# Substitutions in a nanobody against TsaE

The target is the tRNA threonylcarbamoyladenosine biosynthesis protein TsaE from Porphyromonadaceae.

Target sequence: MITLTIPSLEHLRPTARTLLDLTEGRRVFAFYAPMGTGKTTFITALCEELGVEDVMNSPTFAIVNEYAIPSREEVAFHMDCYRLETLEDALNVGFSDYLTSGAYCFVEWPEIIEGLLPEDTVRLEMYERADGARVVSCEL

Starting nanobody, numbered sequentially along the chain: EVQLVESGGGLVQPGRSLTLSCAASGFTVSSYASGWYRQAPGKQRELVAAIVRHWLYYADSVKGRFTISRDNAKNSIYLQMNSLRPEDTALYYCAAAKYGDPDQYWGQGTQVTVSS

Backbone model:
């Protein structure tokens, strides 16, 4: 069990860096957290630490955004399952291709695609403490 | 240059049907995710329908009444709206996004008014 605390916005990038160091070699990250916990904000920090230079936004009706990582000649996919209702929906969007591509995948609302997640997926839980700090935990 | 042009809006009576068209230029619709949004006065813009690869999405308020489709030969996206209700009154926007690309393109909108 790894537990990281993000007391404020200035801690986002250092915490993201720490998570990436602890998960070296892993590519798929699934985020289990309530609405408003800061999943997208933390995913943005992770991607920035990987070298993404583009402005990042939550995926829209297209469900998946692709971001270049120029310094690594790689890509990161930001995937949002919120609007999907079934595993078949995810297959129809093309999630199998993204999840097996070798690219980084950051998945919000992953519950309906549990059957598609690779065995070595990093499963992160996030919650907000009473004092406003965010807590990120996962088992490796 | 990517351009989306909506047409087919108008004033219709409740229970009638209307077909919206969205002509695309500067890209091939088969290479993009396509969607229809609407915005009623005083309300937030909402996604009404979308085609993303093989996935079809409809908002709960329009399921069974609206059908989104794509015609690759005409490079166009359509929204068939049946059994129209006064609450369907809104400005309707066509939207497109390249698969896996965060950039989005929008039309200027076409007004649909369903008189009660």

Every structure and outcome described here is computed, and none comes from measurement.

## Mutant 1: G100H, D101T

Problem: In the binder's CDR3, G100 forms a backbone-to-backbone hydrogen bond with target E66, while D101 grazes target N65 and E66. What do G100H and D101T do together?

Solution: The pair is predicted to be helpful, and this mutant becomes the parent sequence. H100 keeps the backbone bond and adds hydrogen bonds and packing with target E66 and Y98. T101 makes only light contacts, and binder Q104 loses its hydrogen bond to target T60. The histidine's added contacts may contribute, but neither substitution is tested alone.

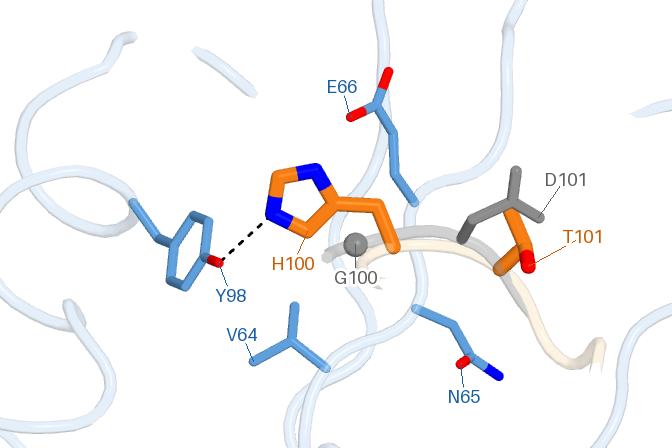
G100H and D101T near target V64, N65, E66 and Y98, with old side chains gray, new ones orange and target residues blue. The close-ups each come from a single predicted structure, whose polar contacts are dashed; the text goes by what most predictions agree on, which may be fewer bonds.

## Mutant 2: Y57W, Y99R

Problem: Binder Y57 in CDR2 lightly touches target R83, and binder Y99 in CDR3 brushes target A62. How do Y57W and Y99R affect binding?

Solution: Predicted affinity is lower, so the parent sequence stays. W57 adds no contact, while R99 hydrogen-bonds to target Y98 and binder H100 stops doing so. Binder R53 trades its bond to the target V93 backbone for a salt bridge with target D97. The new interactions may displace more useful ones.

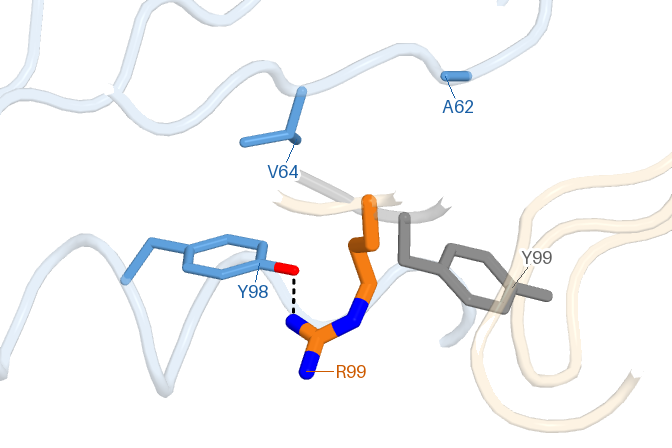
Y99R with target A62, V64 and Y98.

## Mutant 3: S34W, H54Q, A97Q

Problem: Binder S34 in CDR1 grazes target F61, and binder A97 in CDR3 packs against it. In CDR2, H54 holds target N92 through packing and a backbone hydrogen bond. What follows from S34W, H54Q and A97Q?

Solution: This mutant is predicted to bind better, and all three substitutions carry forward. Q97 packs against target F61 and A62 and hydrogen-bonds to target N65, although binder H100 loses its backbone bond to target E66. W34 and Q54 repeat their predecessors' contacts. Glutamine's reach and polar tip plausibly suit position 97, but the credit cannot be divided.

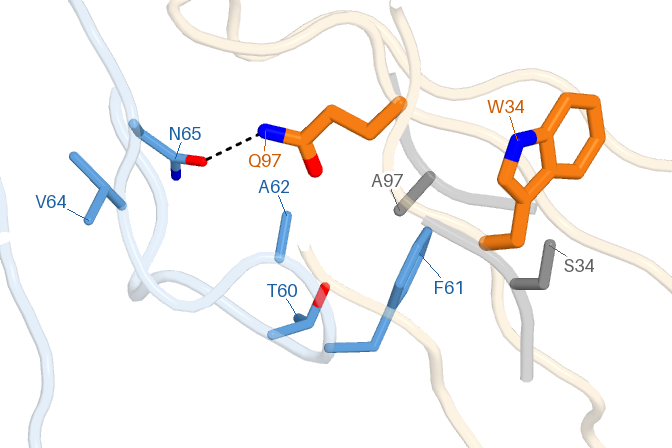
A97Q and S34W with target T60, F61, A62, V64 and N65.

## Mutant 4: Q104L

Problem: Q104, in the binder's CDR3, hydrogen-bonds to target T60. How does Q104L compare with the parent sequence?

Solution: It is a predicted loss and is dropped. Leucine lies against target F61 but has no polar group for T60. Binder Q97 stops packing against F61, and binder P102 against target N65. The hydrophobic contact apparently fails to repay these losses.

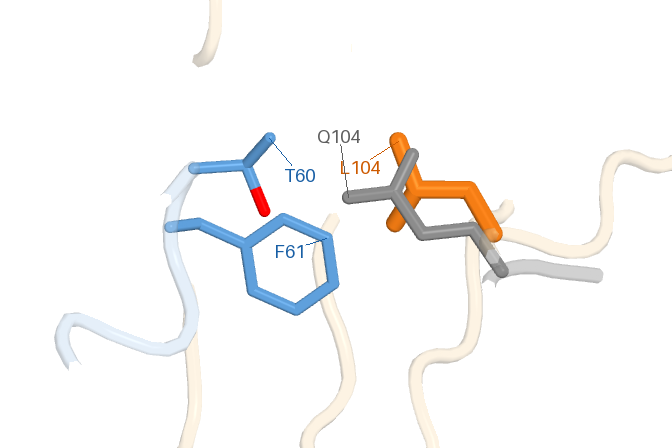
Q104L beside target T60 and F61.

## Mutant 5: A96R, H100D, T101V

Problem: Within CDR3, A96 skims target F61, H100 rests against target E66, and T101 just reaches that same glutamate. What is the effect of A96R, H100D and T101V?

Solution: The set is predicted to be very harmful and is discarded. No reliable bound structure emerges, so any reason is tentative. D100 could repel target E66, or the long, charged R96 could disturb the base of CDR3.

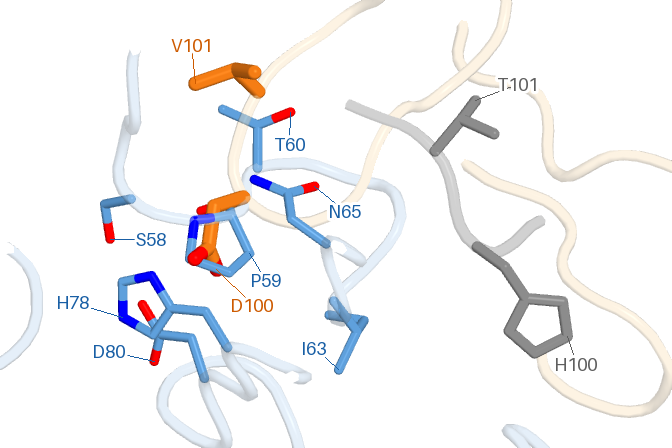
H100D and T101V overlaid on the parent's pose, with target S58, P59, T60, I63, N65, H78 and D80.

## Mutant 6: T101S

Problem: Binder T101 has only a glancing contact with target E66. What happens with T101S, which removes a methyl group?

Solution: Predicted affinity is higher, and S101 joins the parent sequence. Serine touches E66 just as lightly, and the only new feature is binder D60 lying near the like-charged target E85. The contacts do not explain this result.

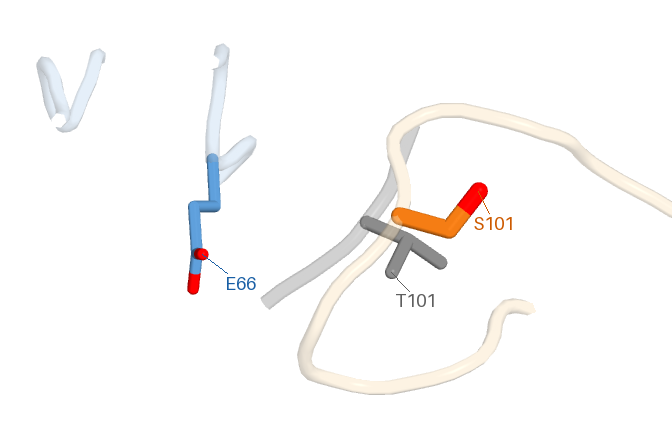
T101S beside target E66.

## Mutant 7: V52P, W55L, H100G

Problem: In CDR2, V52 packs against target A62 and V93, and W55 against target I63, R83, L84, D89, N92 and V93. Binder H100 hydrogen-bonds to target E66. How do V52P, W55L and H100G fare?

Solution: The mutant is predicted to bind far worse and is set aside. Its position on the target is uncertain. Leucine covers less surface than tryptophan, proline may distort CDR2, and glycine has no side chain to offer E66. Any of these could contribute.

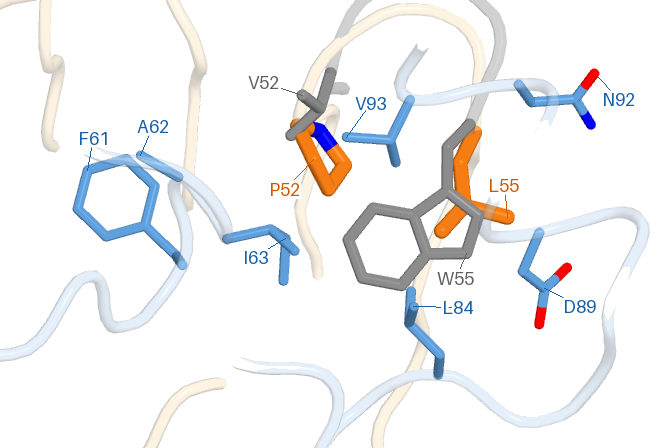
W55L and V52P with target F61, A62, I63, L84, D89, N92 and V93.

## Mutant 8: Q97F

Problem: Binder Q97 sits against target F61 and A62 and hydrogen-bonds to target N65. What does Q97F do?

Solution: A large predicted loss leaves the parent sequence in place. The complex cannot be modelled with confidence. Phenylalanine cannot make the bond to N65, and its rigid ring is probably too bulky here, since alanine also lacks that bond yet allows a defined complex.

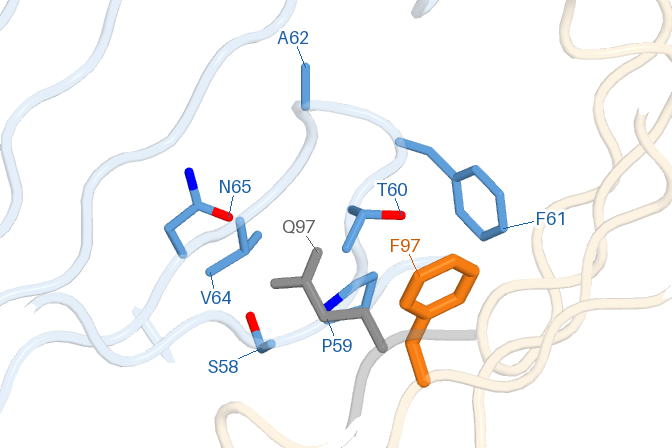
Q97F with target S58, P59, T60, F61, A62, V64 and N65.

## Mutant 9: Q54T, Q97S

Problem: Binder Q54 packs against target N92 and bonds to its backbone, while binder Q97 spans target F61, A62 and N65. What results from Q54T and Q97S?

Solution: Predicted affinity is much lower, and neither substitution is kept. T54 gains hydrogen bonds to N92, but S97 retains only the F61 contact. Serine may be too short to bridge to A62 and N65, though a cost from T54 cannot be excluded.

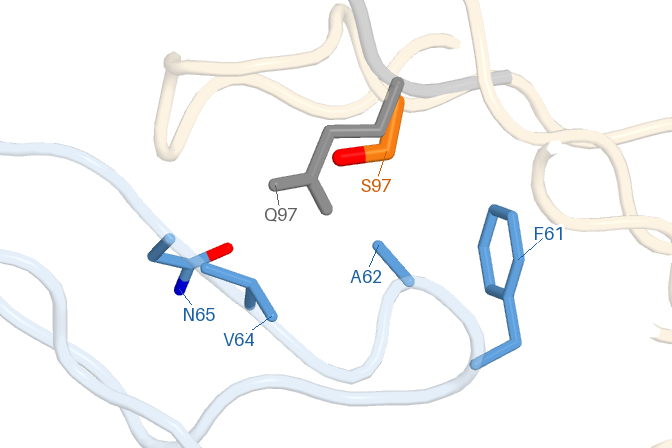
Q97S with target F61, A62, V64 and N65.

## Mutant 10: H100Y, S101Y

Problem: Target E66 has a hydrogen bond with binder H100 and a faint contact with binder S101. How do H100Y and S101Y change things?

Solution: Together they are predicted to be very harmful, so the parent sequence stands. Y100 packs against target E66, F77 and Y98 but lacks the hydrogen bond, and Y101 remains marginal. The polar contact may matter more than extra packing, or adjacent tyrosines may strain the loop.

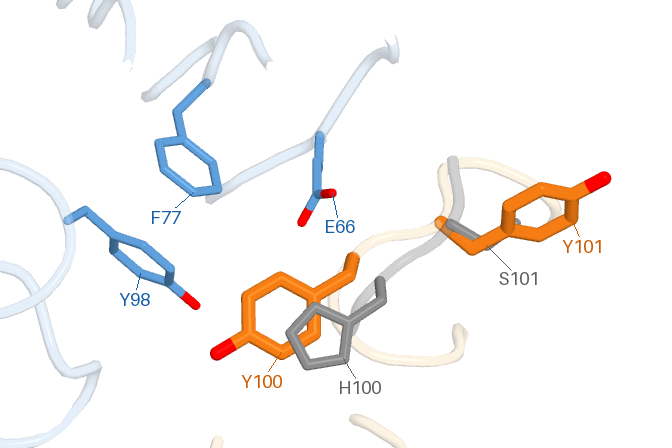
H100Y and S101Y with target E66, F77 and Y98.

## Mutant 11: S101A

Problem: Binder S101 only grazes target E66. What comes of removing its hydroxyl with S101A?

Solution: The mutant is predicted to bind worse, and serine stays. A101 has no persistent contact with the target. Since serine outranks both alanine and threonine, a small, unbranched polar residue may suit this loop, although the contacts give little evidence.

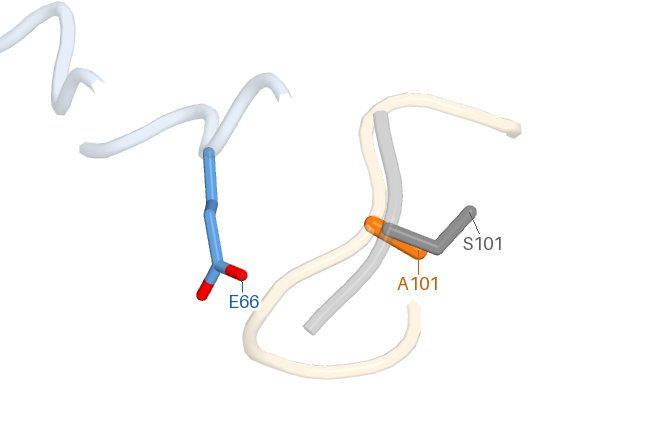
S101A beside target E66.

## Mutant 12: A33W

Problem: In the binder's CDR1, A33 lies against target F61 and A62. What is the effect of A33W?

Solution: The predicted loss is large, and alanine is retained. No dependable binding arrangement is found. A methyl group already reaches the target loop, so an indole ring probably has no room.

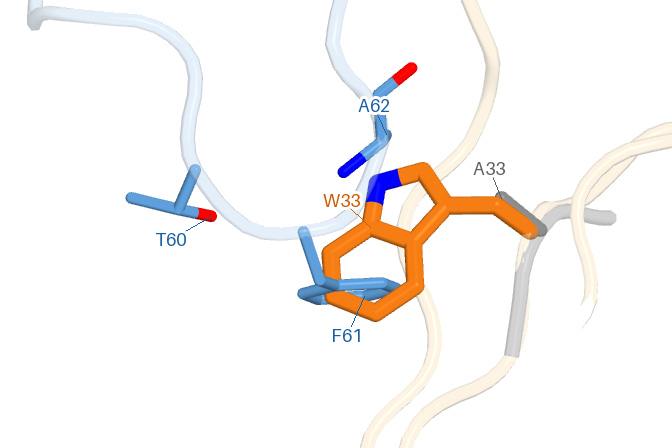
A33W overlaid on the parent's pose, with target T60, F61 and A62.

## Mutant 13: W55T

Problem: Binder W55 contacts target loop residues I63, R83 and L84 and target helix residues D89, N92 and V93. How does W55T fare?

Solution: This substitution alone is predicted to be very harmful and is not adopted. The modelled nanobody no longer settles convincingly on the target. Threonine is presumably too small to span the loops and helix as the broad indole does.

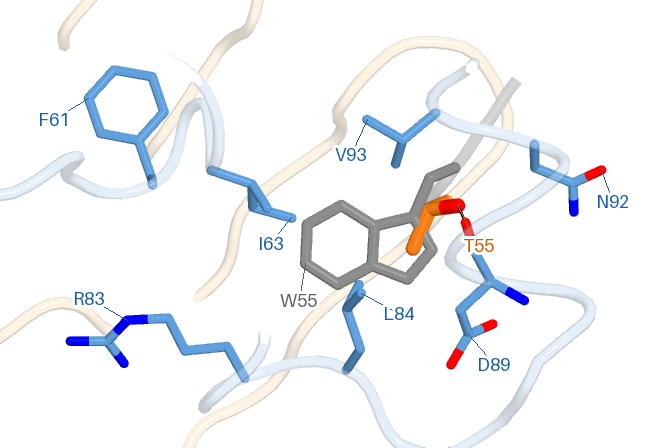
W55T with target F61, I63, R83, L84, D89, N92 and V93.

## Mutant 14: V52I, W55H, Q104F

Problem: Binder V52 meets target A62 and V93, and binder W55 covers the patch around target I63, L84 and V93. Binder Q104 hydrogen-bonds to target T60 and leans on target F61. What do V52I, W55H and Q104F do?

Solution: Predicted affinity is far lower, and the parent sequence is unchanged. There is no trustworthy complex to inspect. Histidine is smaller and more polar than tryptophan, phenylalanine cannot bond to T60, and isoleucine may crowd its neighbours. The first two ideas agree with W55T and Q104L, but the effects are not separated.

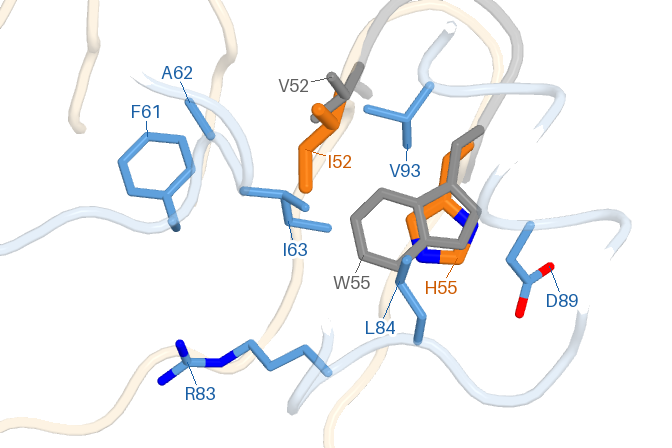
W55H and V52I with target F61, A62, I63, R83, L84, D89 and V93.

## Mutant 15: G35Y

Problem: G35, in the binder's CDR1, makes slight contact with target F61. What follows from G35Y?

Solution: The mutant is predicted to bind far worse, so glycine remains. The bound geometry is unresolved. Tyrosine may occupy the space that F61 needs, or disrupt the nanobody's own packing.

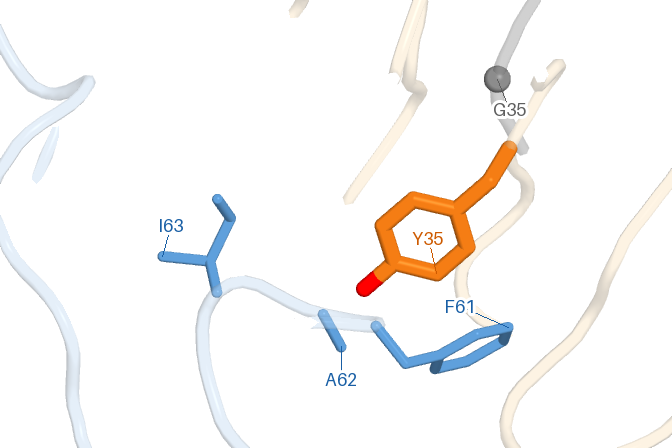
G35Y with target F61, A62 and I63.

## What the predictions favor

The best design is mutant 6, which carries S34W, H54Q, A97Q, G100H and D101S relative to the start. It is predicted to bind far better than the starting nanobody, and its interface is modelled with confidence.

Final sequence: EVQLVESGGGLVQPGRSLTLSCAASGFTVSSYAWGWYRQAPGKQRELVAAIVRQWLYYADSVKGRFTISRDNAKNSIYLQMNSLRPEDTALYYCAAQKYHSPDQYWGQGTQVTVSS

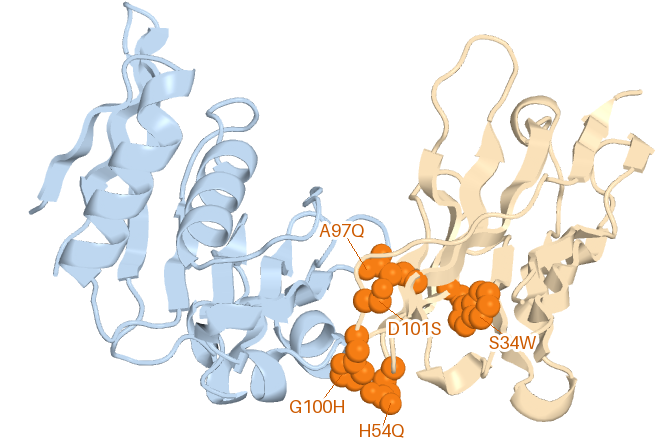
The whole final complex, with the target pale blue, the binder pale orange and side chains that differ from the start as orange spheres.

The predictions favor a binder that surrounds target F61 while leaving it room. Binder A33, Y37, L47, A95, Q97 and Q104 all pack against this ring, and small residues are preferred at binder positions 33 and 35. A second anchor is binder W55, whose large aromatic surface spans the target's loops and helix. Nearby, binder V52 packs against target V93, R53 bonds to target V93 and Y98, and Q54 pairs with the target N92 backbone.

Around these anchors, the models favor polar side chains of suitable length: binder Q97 for target N65, Q104 for target T60 and H100 for target E66, with serine at binder position 101. Binder Y57 and K63 add polar links to target R83 and E85, respectively.

The predictions argue against large aromatics at binder positions 33, 35 and 97, against shrinking W55, and against trading CDR3's hydrogen bonds for hydrophobic packing.